# Shaping a minibinder against a ClpX-type ZB domain-containing protein

The target is a ClpX-type ZB domain-containing protein from Phycisphaerae.

Target sequence: MLRPGADPENVSELDFLCDFCGSTWKSDRPMIEGHKGSLICGHCLTAAYTQVVLRNAGLTVPEHVACTLCLLNKSGDYWQSGTRVEVREEEVQIELEPGNAVCRWCIERSAGMLSKDGESGWRKPG

Starting minibinder: GNYEKFLKLYKKLRKLDRELIKEIRKYKKTRDEKVYERIKDLLKRIEEVNEKLDEYEEYEYYWYPRSRFYVRGNTLIIFVNGLQFIVER

A model of the two together, with the target as the first chain:
């Protein structure tokens, strides 16, 4: 996201924030953009990919919540910042808390794009 | 129909996006001023296509986000194909 109150005619790279953790871009913390200026950083993407893709531990999304990156309500798994990756021994689904969430499709797309970029050094977990 | 017009414009944008990424990488290697000017020309063309695509906003959510950029002095902050590039002159 663009920093609240930023002047669109006088922006710097420090004005673009990860929608999930609030961090700015660094050479080792690249950004992937979704729709309407939404952003996920490489650190959040690592956590999201690990939880949703590698561990199949996605979160259930209420119908009224759209994916922060693609803005679509999709069935499937989501990741939300601050959610710990835990060993899943039960079939309990944890519902999303209010706030930004990213769907499995955007997690896989973002990981594919960053891993192919080469300049950031970002690699898929696992 | 309107979806076909959207697809034509979106495909044109994707072609410009691929050229833009190629020129950005070339500029980072060479620092050639002519490459920098081609980047600015590509960005202008991208803006023109985006103005037309604004009429078809309802279709874009099923596709990649549109490329866009910001200018601050001699620095370009470019979002293309979902990636963020910082291009300094």
């Amino acid at each position: 996201m663009l920093r609240p109150g930023a002047d669109p005619e006088n922006v710097s790279e420090l004005d673009f924030l990860c929608d999930f953790c609030g961090s700015t871009w660094k050479s080792d913390r690249p950004m992937i953009e979704g729709h309407k200026g939404s952003l996920i950083c490489g650190h959040c993407l690592t956590a999201a990919y690990t939880q949703v893709v590698l561990r199949n531990a996605g979160l259930t999304v209420p119908e009224h919540v759209a994916c922060t990156l693609c803005l679509l309500n999709k069935s499937g798994d989501y990741w939300q910042s601050g959610t710990r990756v835990e060993v899943r021994e039960e079939e309990v689904q944890i519902e999303l808390e209010p706030g930004n969430a990213v769907c499995r499709w955007c997690i896989e797309r973002s990981a594919g794009m960053l891993s192919k970029d080469g300049e950031s050094g970002w690699r898929k977990p696992g | 129909g309107n979806y076909e017009k959207f697809l034509k414009l979106y495909k044109k944008l994707r072609k410009l996006d691929r050229e833009l990424i190629k020129e950005i990488r070339k500029y980072k290697k060479t620092r050639d001023e002519k490459v920098y000017e081609r980047i600015k020309d590509l960005l202008k063309r991208i803006e023109e296509v985006n103005e037309k695509l604004d009429e078809y906003e309802e279709y874009e959510y099923y596709w990649y986000p549109r490329s866009r950029f910001y200018v601050r002095g001699n620095t370009l902050i470019i979002f293309v194909n979902g990636l963020q590039f910082i291009v300094e002159r």

All structures and outcomes here are model predictions, and none has been measured in an experiment.

## Trial 1: E57F

The binder is changed by E57F, and predicted binding suffers. In the starting design, E57 on helix 2 forms a salt bridge with target K36. Phenylalanine has no charge to offer that lysine, a plausible cause, although the variant cannot be placed reliably enough to check. The start remains the current lead.

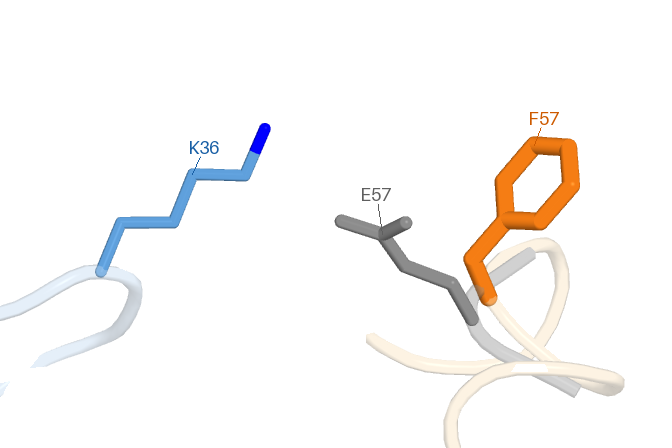
E57F beside target K36, with the old side chain in gray, the new one in orange and the target in blue. Each close-up shows one of several predicted models, with close polar atoms joined by dashes; the text goes by what most predictions agree on, which may be fewer bonds.

## Trial 2: N81A/Q84M

With N81A/Q84M, the binder is predicted to bind far more strongly, and it becomes the current lead. On strand 3, methionine keeps glutamine's contacts with target W25 and M31 and adds E13 and F16. A flexible, nonpolar chain probably suits this largely hydrophobic patch better than an amide. Meanwhile, loop residue 81 gives up most of its contact with target M113. Both replacements carry forward, their separate contributions unknown.

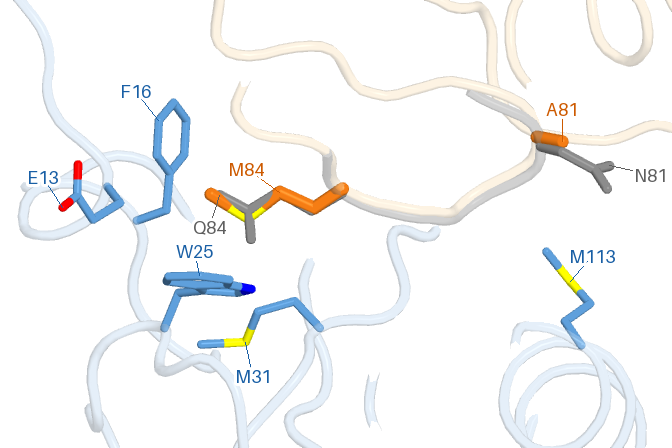
Q84M and N81A with target E13, F16, W25, M31 and M113.

## Trial 3: Y61D/R72K/M84Q

Carrying Y61D/R72K/M84Q, the modelled complex appears far less stable than the current lead's. Helix 2's Y61 rests against target H35, L71 and L72, whereas aspartate only grazes H35. On strand 1, lysine at 72 keeps target S12 but loses N10 and V11, and glutamine at 84 lets go of target E13 and F16. Any of these losses could contribute.

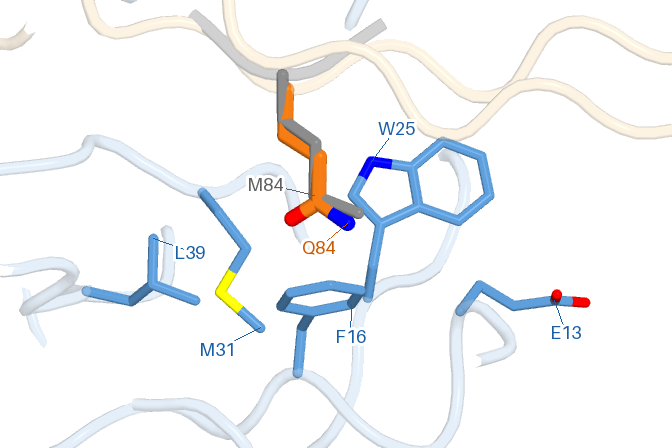
M84Q among target E13, F16, W25, M31 and L39.

## Trial 4: R66N

The R66N variant is expected to keep about the same affinity. Either side chain at this loop position only skims target E33, so the arginine's charge seems to add little. Binder L83 also loses contact with target D117, at no evident cost. The current lead stays.

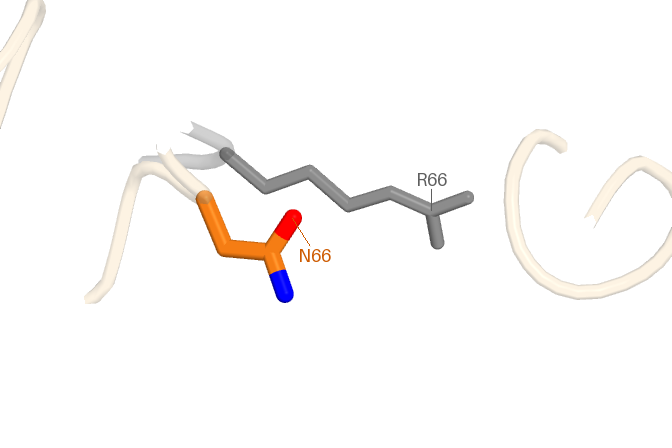
R66N, with no target residue near enough to draw.

## Trial 5: R25K

The R25K variant's predicted engagement with the target intensifies, making it the current lead. On helix 1, lysine retains arginine's salt bridge to target D117 and hydrogen bond to its backbone, and now nestles against it, while dropping a bridge to target E119. Binder K28 and L83 gain contact with target E119 and L114, respectively. Perhaps the slimmer cation lets this region settle more snugly.

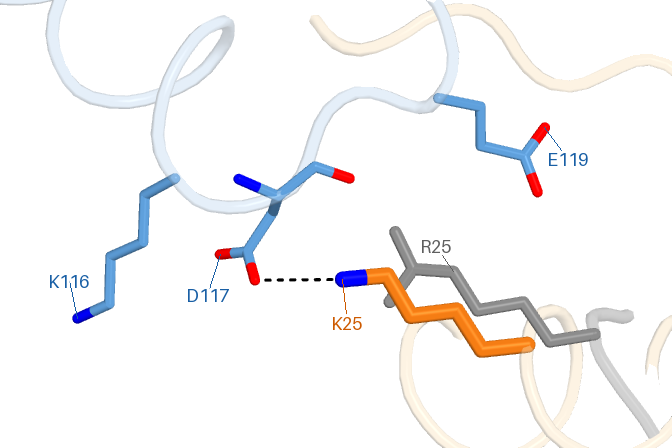
R25K near target K116, D117 and E119.

## Trial 6: K25L

The model suggests that K25L hinders recognition of the target. Leucine leans against target E119, but its side chain can supply neither the salt bridge nor the hydrogen bond to target D117. This acidic stretch appears to prefer a positive partner, and K25 stays.

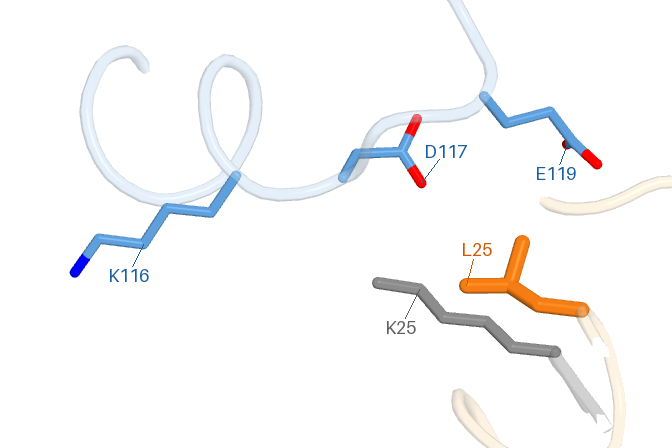
K25L near target K116, D117 and E119.

## Trial 7: E60P/F79V

Changing the binder by E60P/F79V impairs predicted binding. Position 60 loses target H35, and its helix 2 neighbors slip too: E57 from target K36, and Y61 and Y62 from target L72. That fits proline's tendency to disturb helices. On strand 2, valine at 79 keeps target E33 but falls short of F16, another possible cost.

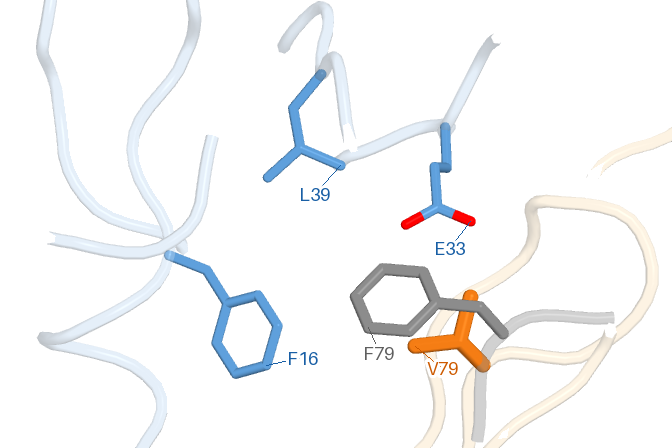
F79V with target F16, E33 and L39.

## Trial 8: K28H/R72V/I77N

The K28H/R72V/I77N binder is computed to bind more weakly than the current lead. Histidine on helix 1 trades a salt bridge with target E119 for a hydrogen bond, and valine at 72 forfeits a bridge to target E13. On strand 2, asparagine at 77 hydrogen-bonds to the backbone of target V11 but covers less of the surrounding surface. The new bonds apparently fail to repay the lost charge pairing and packing.

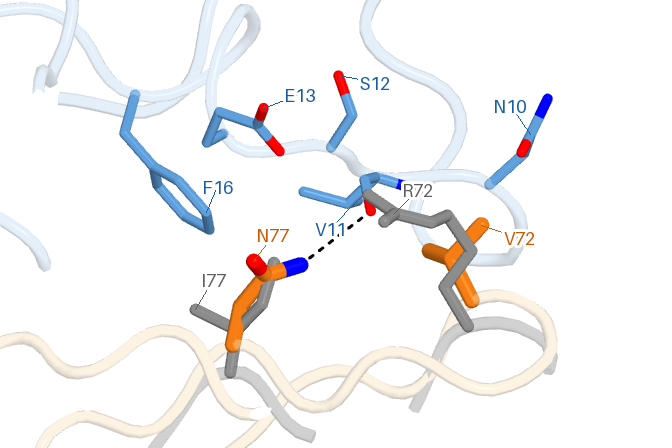
I77N and R72V with target N10, V11, S12, E13 and F16.

## Trial 9: W63F/R68D/I77Y

With W63F/R68D/I77Y, the modelled complex appears more stable, and this variant becomes the current lead. Tyrosine at 77 preserves contact with target V11, S12, E13 and F16 and adds a hydrogen bond to E13, which binder R72, M84 and I86 release. Loop residue 63 keeps its backbone bond to target H35. Binder I21, Y64 and P65 pick up target D117, W105 and R109, respectively.

On strand 1, however, R68D turns a salt bridge with target E33 into a meeting of like charges. The set may succeed despite that replacement, but no member is tested alone.

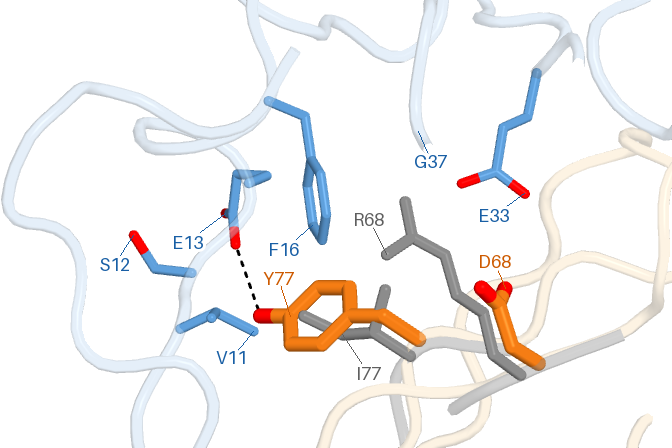
I77Y and R68D with target V11, S12, E13, F16, E33 and G37.

## Trial 10: M84L

The M84L variant is predicted to lose affinity. Methionine spans target F16, W25 and M31, while the shorter, branched leucine holds only W25. Binder I21 and K25 also lose interactions with target D117. Since both side chains are hydrophobic, reach and shape seem to matter at 84.

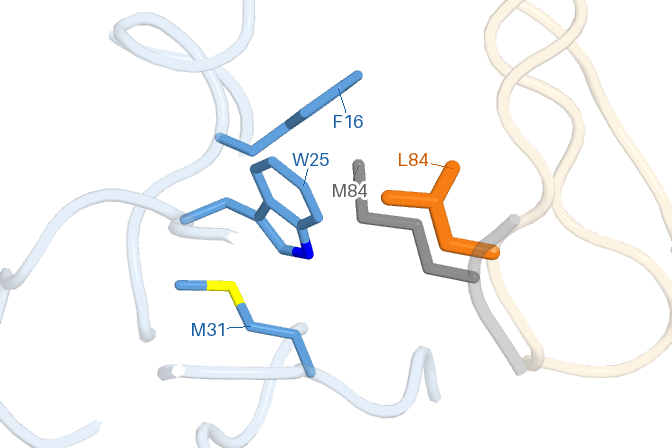
M84L against target F16, W25 and M31.

## Trial 11: F63A/Y77I/A81G

The F63A/Y77I/A81G variant's modelled engagement fades sharply. The backbone bond from 63 to target H35 survives, but hydrogen bonds from 77 to target E13 and from the backbone of 81 to target R109 disappear. So does binder E57's bridge to target K36. Trimming both loops, one down to flexible glycine, may loosen the binding surface.

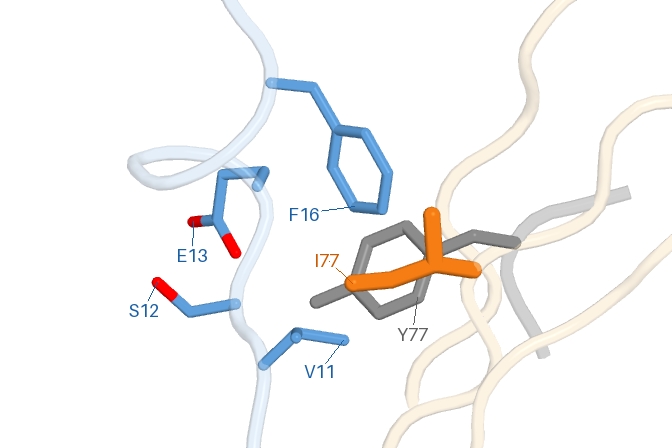
Y77I beside target V11, S12, E13 and F16.

## Trial 12: I21R/P65F

The model suggests that I21R/P65F leaves recognition about the same, so the current lead stands. Arginine on helix 1 forms a salt bridge with target D117, but binder K25 loses its own. In the loop, phenylalanine at 65 adds target E33, L69, C70 and C106 while leaving R109. Gains and losses may simply cancel.

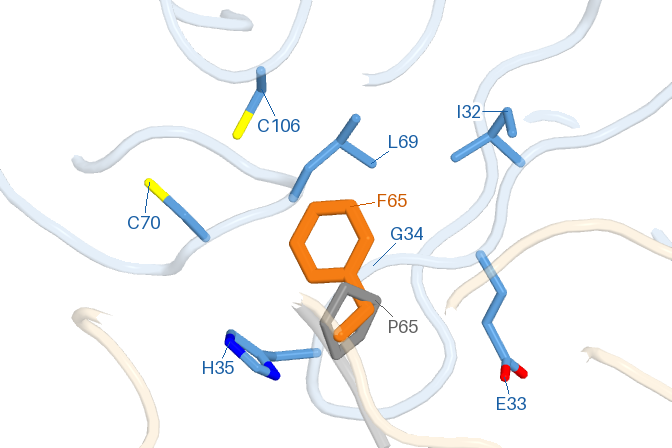
P65F among target I32, E33, G34, H35, L69, C70 and C106.

## Trial 13: E60L/R72L/L83V

The binder takes on E60L/R72L/L83V, and predicted binding declines. Strand 3's L83 touches target I32, M113, L114, D117 and G118, whereas valine reaches only M113 and D117. Binder K25 and Y77 also lose their bonds to target D117 and E13, respectively. These losses seem to outweigh L60's new backbone bond to target H35 and L72's added contact with target N10.

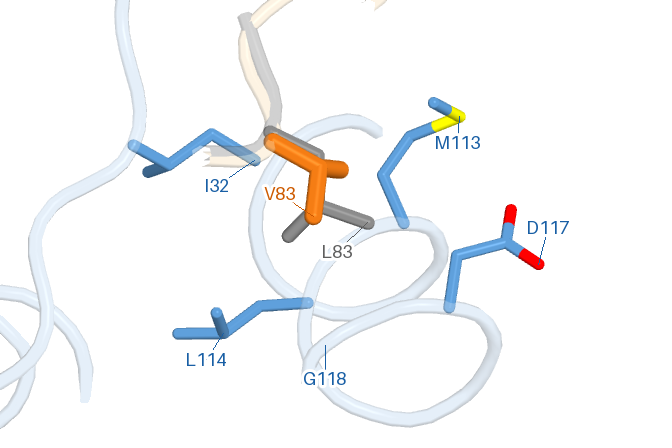
L83V with target I32, M113, L114, D117 and G118.

## Trial 14: E60L/F63Y/Y77I

With E60L/F63Y/Y77I, the binder is predicted to bind about as strongly as the current lead, which is retained. Isoleucine at 77 lacks the hydrogen bond to target E13, but binder R72, M84 and I86 return to that glutamate, possibly compensating. The backbones of 60 and 63 both bond to target H35. Tyrosine at 77 thus looks dispensable in this setting.

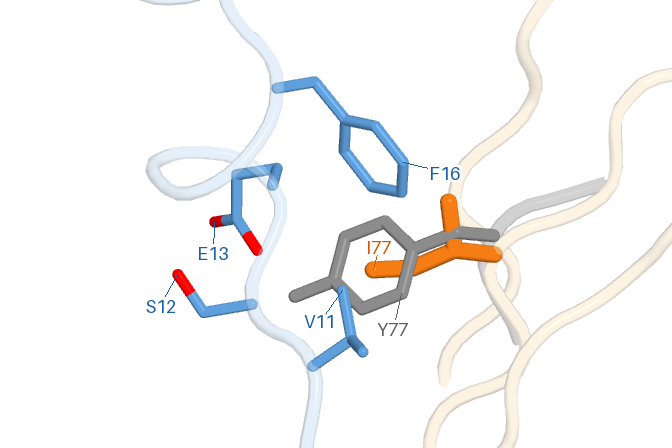
Y77I with target V11, S12, E13 and F16.

## Trial 15: E57D/M84G

Carrying E57D/M84G, the computed complex appears far less stable. Its arrangement is uncertain, so any explanation rests on the old contacts. Glycine removes the side chain that lay across target F16, W25 and M31, and aspartate at 57 may be too short to pair well with target K36.

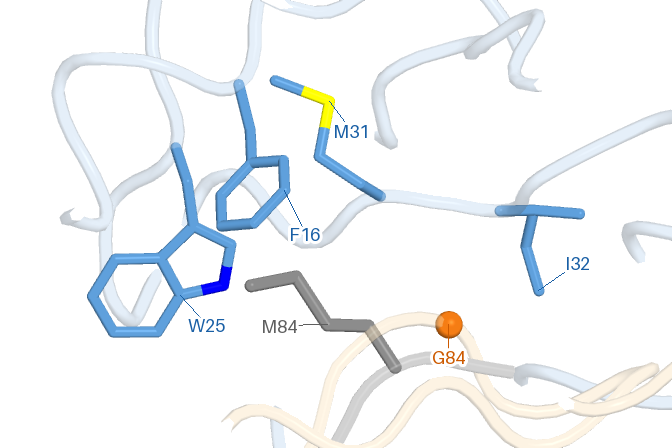
M84G overlaid on the earlier design's pose, with target F16, W25, M31 and I32.

## Trial 16: Y77H/M84R

The Y77H/M84R variant is expected to lose a great deal of affinity. Again, no trustworthy binding geometry emerges. Arginine would bring a charge into the nonpolar patch of target F16, W25 and M31, while histidine may cover target V11 and F16 less fully than tyrosine.

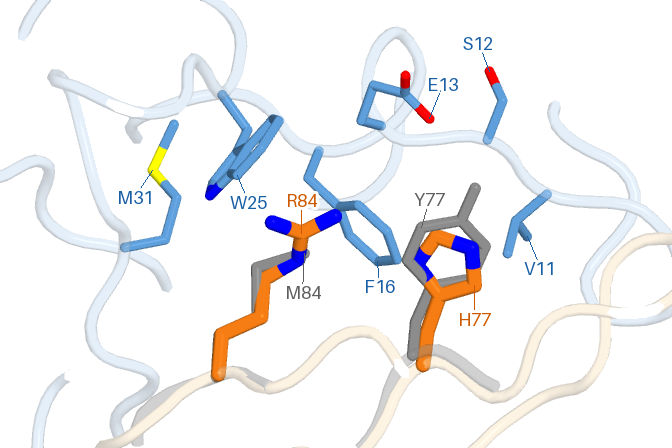
M84R and Y77H overlaid on the earlier design's pose, with target V11, S12, E13, F16, W25 and M31.

## Trial 17: R72E

The R72E variant's predicted engagement drops steeply. Glutamate still touches target V11 and S12, so local packing does not explain the result. Repulsion from nearby target E13 is a reasonable guess. Farther off, binder I21 and K25 also lose interactions with target D117.

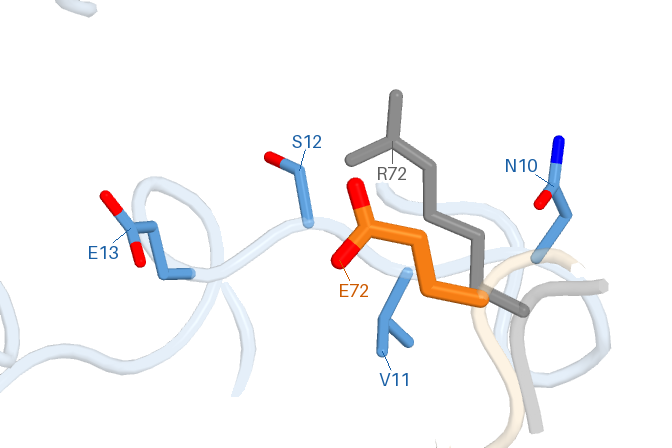
R72E near target N10, V11, S12 and E13.

## Trial 18: F63S/V71M/I86V

According to the model, F63S/V71M/I86V hinders recognition. The replaced residues' contacts do not show why: 63 still bonds to target H35, 86 still meets target W25, and strand 1's M71 gains backbone bonds with target P8, N10 and V11. The cost may lie elsewhere, as binder I21 and P65 part from target D117 and R109.

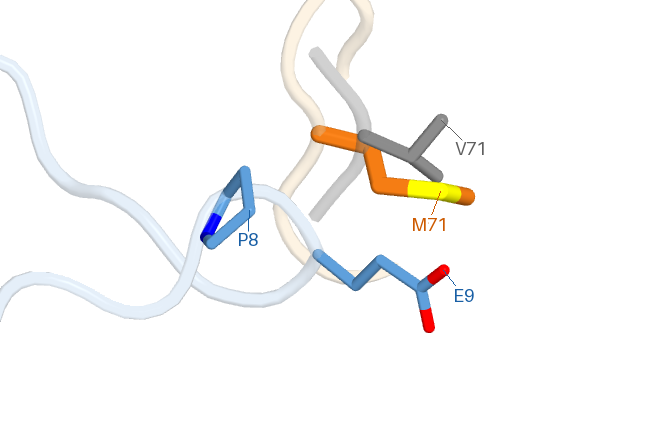
V71M beside target P8 and E9.

## Trial 19: I21Q/K28N/Y70M

The binder is changed by I21Q/K28N/Y70M, and weaker predicted binding follows. On strand 1, methionine keeps tyrosine's contacts with target L2, V11 and F16. Helix 1 looks the likelier culprit: neither new amide holds the target steadily, so K28's bridge to target E119 is gone, and K25 loses its bonds to target D117.

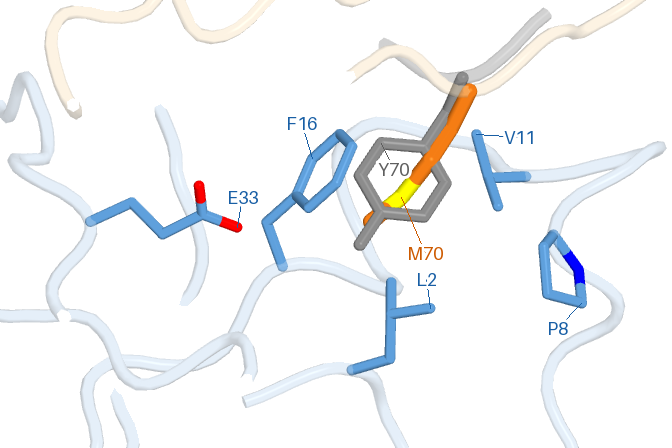
Y70M with target L2, P8, V11, F16 and E33.

## The top-ranked design

The best design comes from trial 9 and differs from the start by R25K/W63F/R68D/I77Y/N81A/Q84M. It is predicted to bind far better than the start, with a confidently modelled interface.

Final sequence: GNYEKFLKLYKKLRKLDRELIKEIKKYKKTRDEKVYERIKDLLKRIEEVNEKLDEYEEYEYYFYPRSDFYVRGNTLYIFVAGLMFIVER

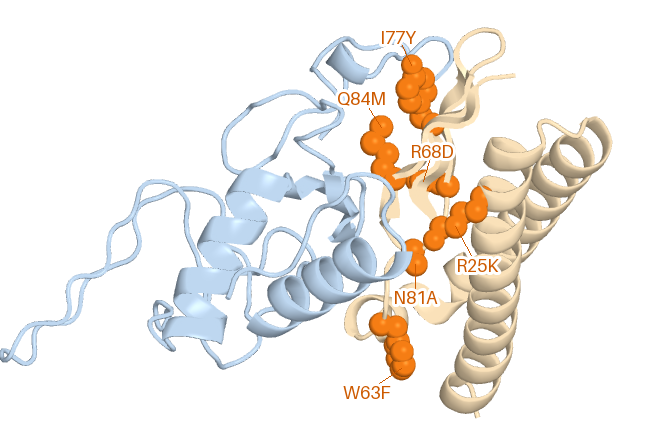
The whole final complex, with the target in pale blue, the binder in pale orange and side chains that differ from the start as orange spheres.

## What this target wants from a binder

The predictions favor a long, flexible, nonpolar side chain at binder position 84, facing target F16, W25 and M31. Methionine beats leucine directly, and sets introducing glutamine, glycine or arginine fare far worse. Combined replacements also suggest keeping bulky residues at Y61, F79 and L83, and tyrosine or isoleucine at 77. The backbones of binder residues 63, 81 and 82 add hydrogen bonds to target H35, R109 and E33.

Around this packing, the predictions mostly favor complementary charges: lysine at 25 for target D117, glutamate at 57 for target K36 and, less certainly, lysine at 28 for target E119. They support keeping arginine at 72, and argue against glutamate there, against hydrophobic replacements at 25 or 57, and probably against proline at 60.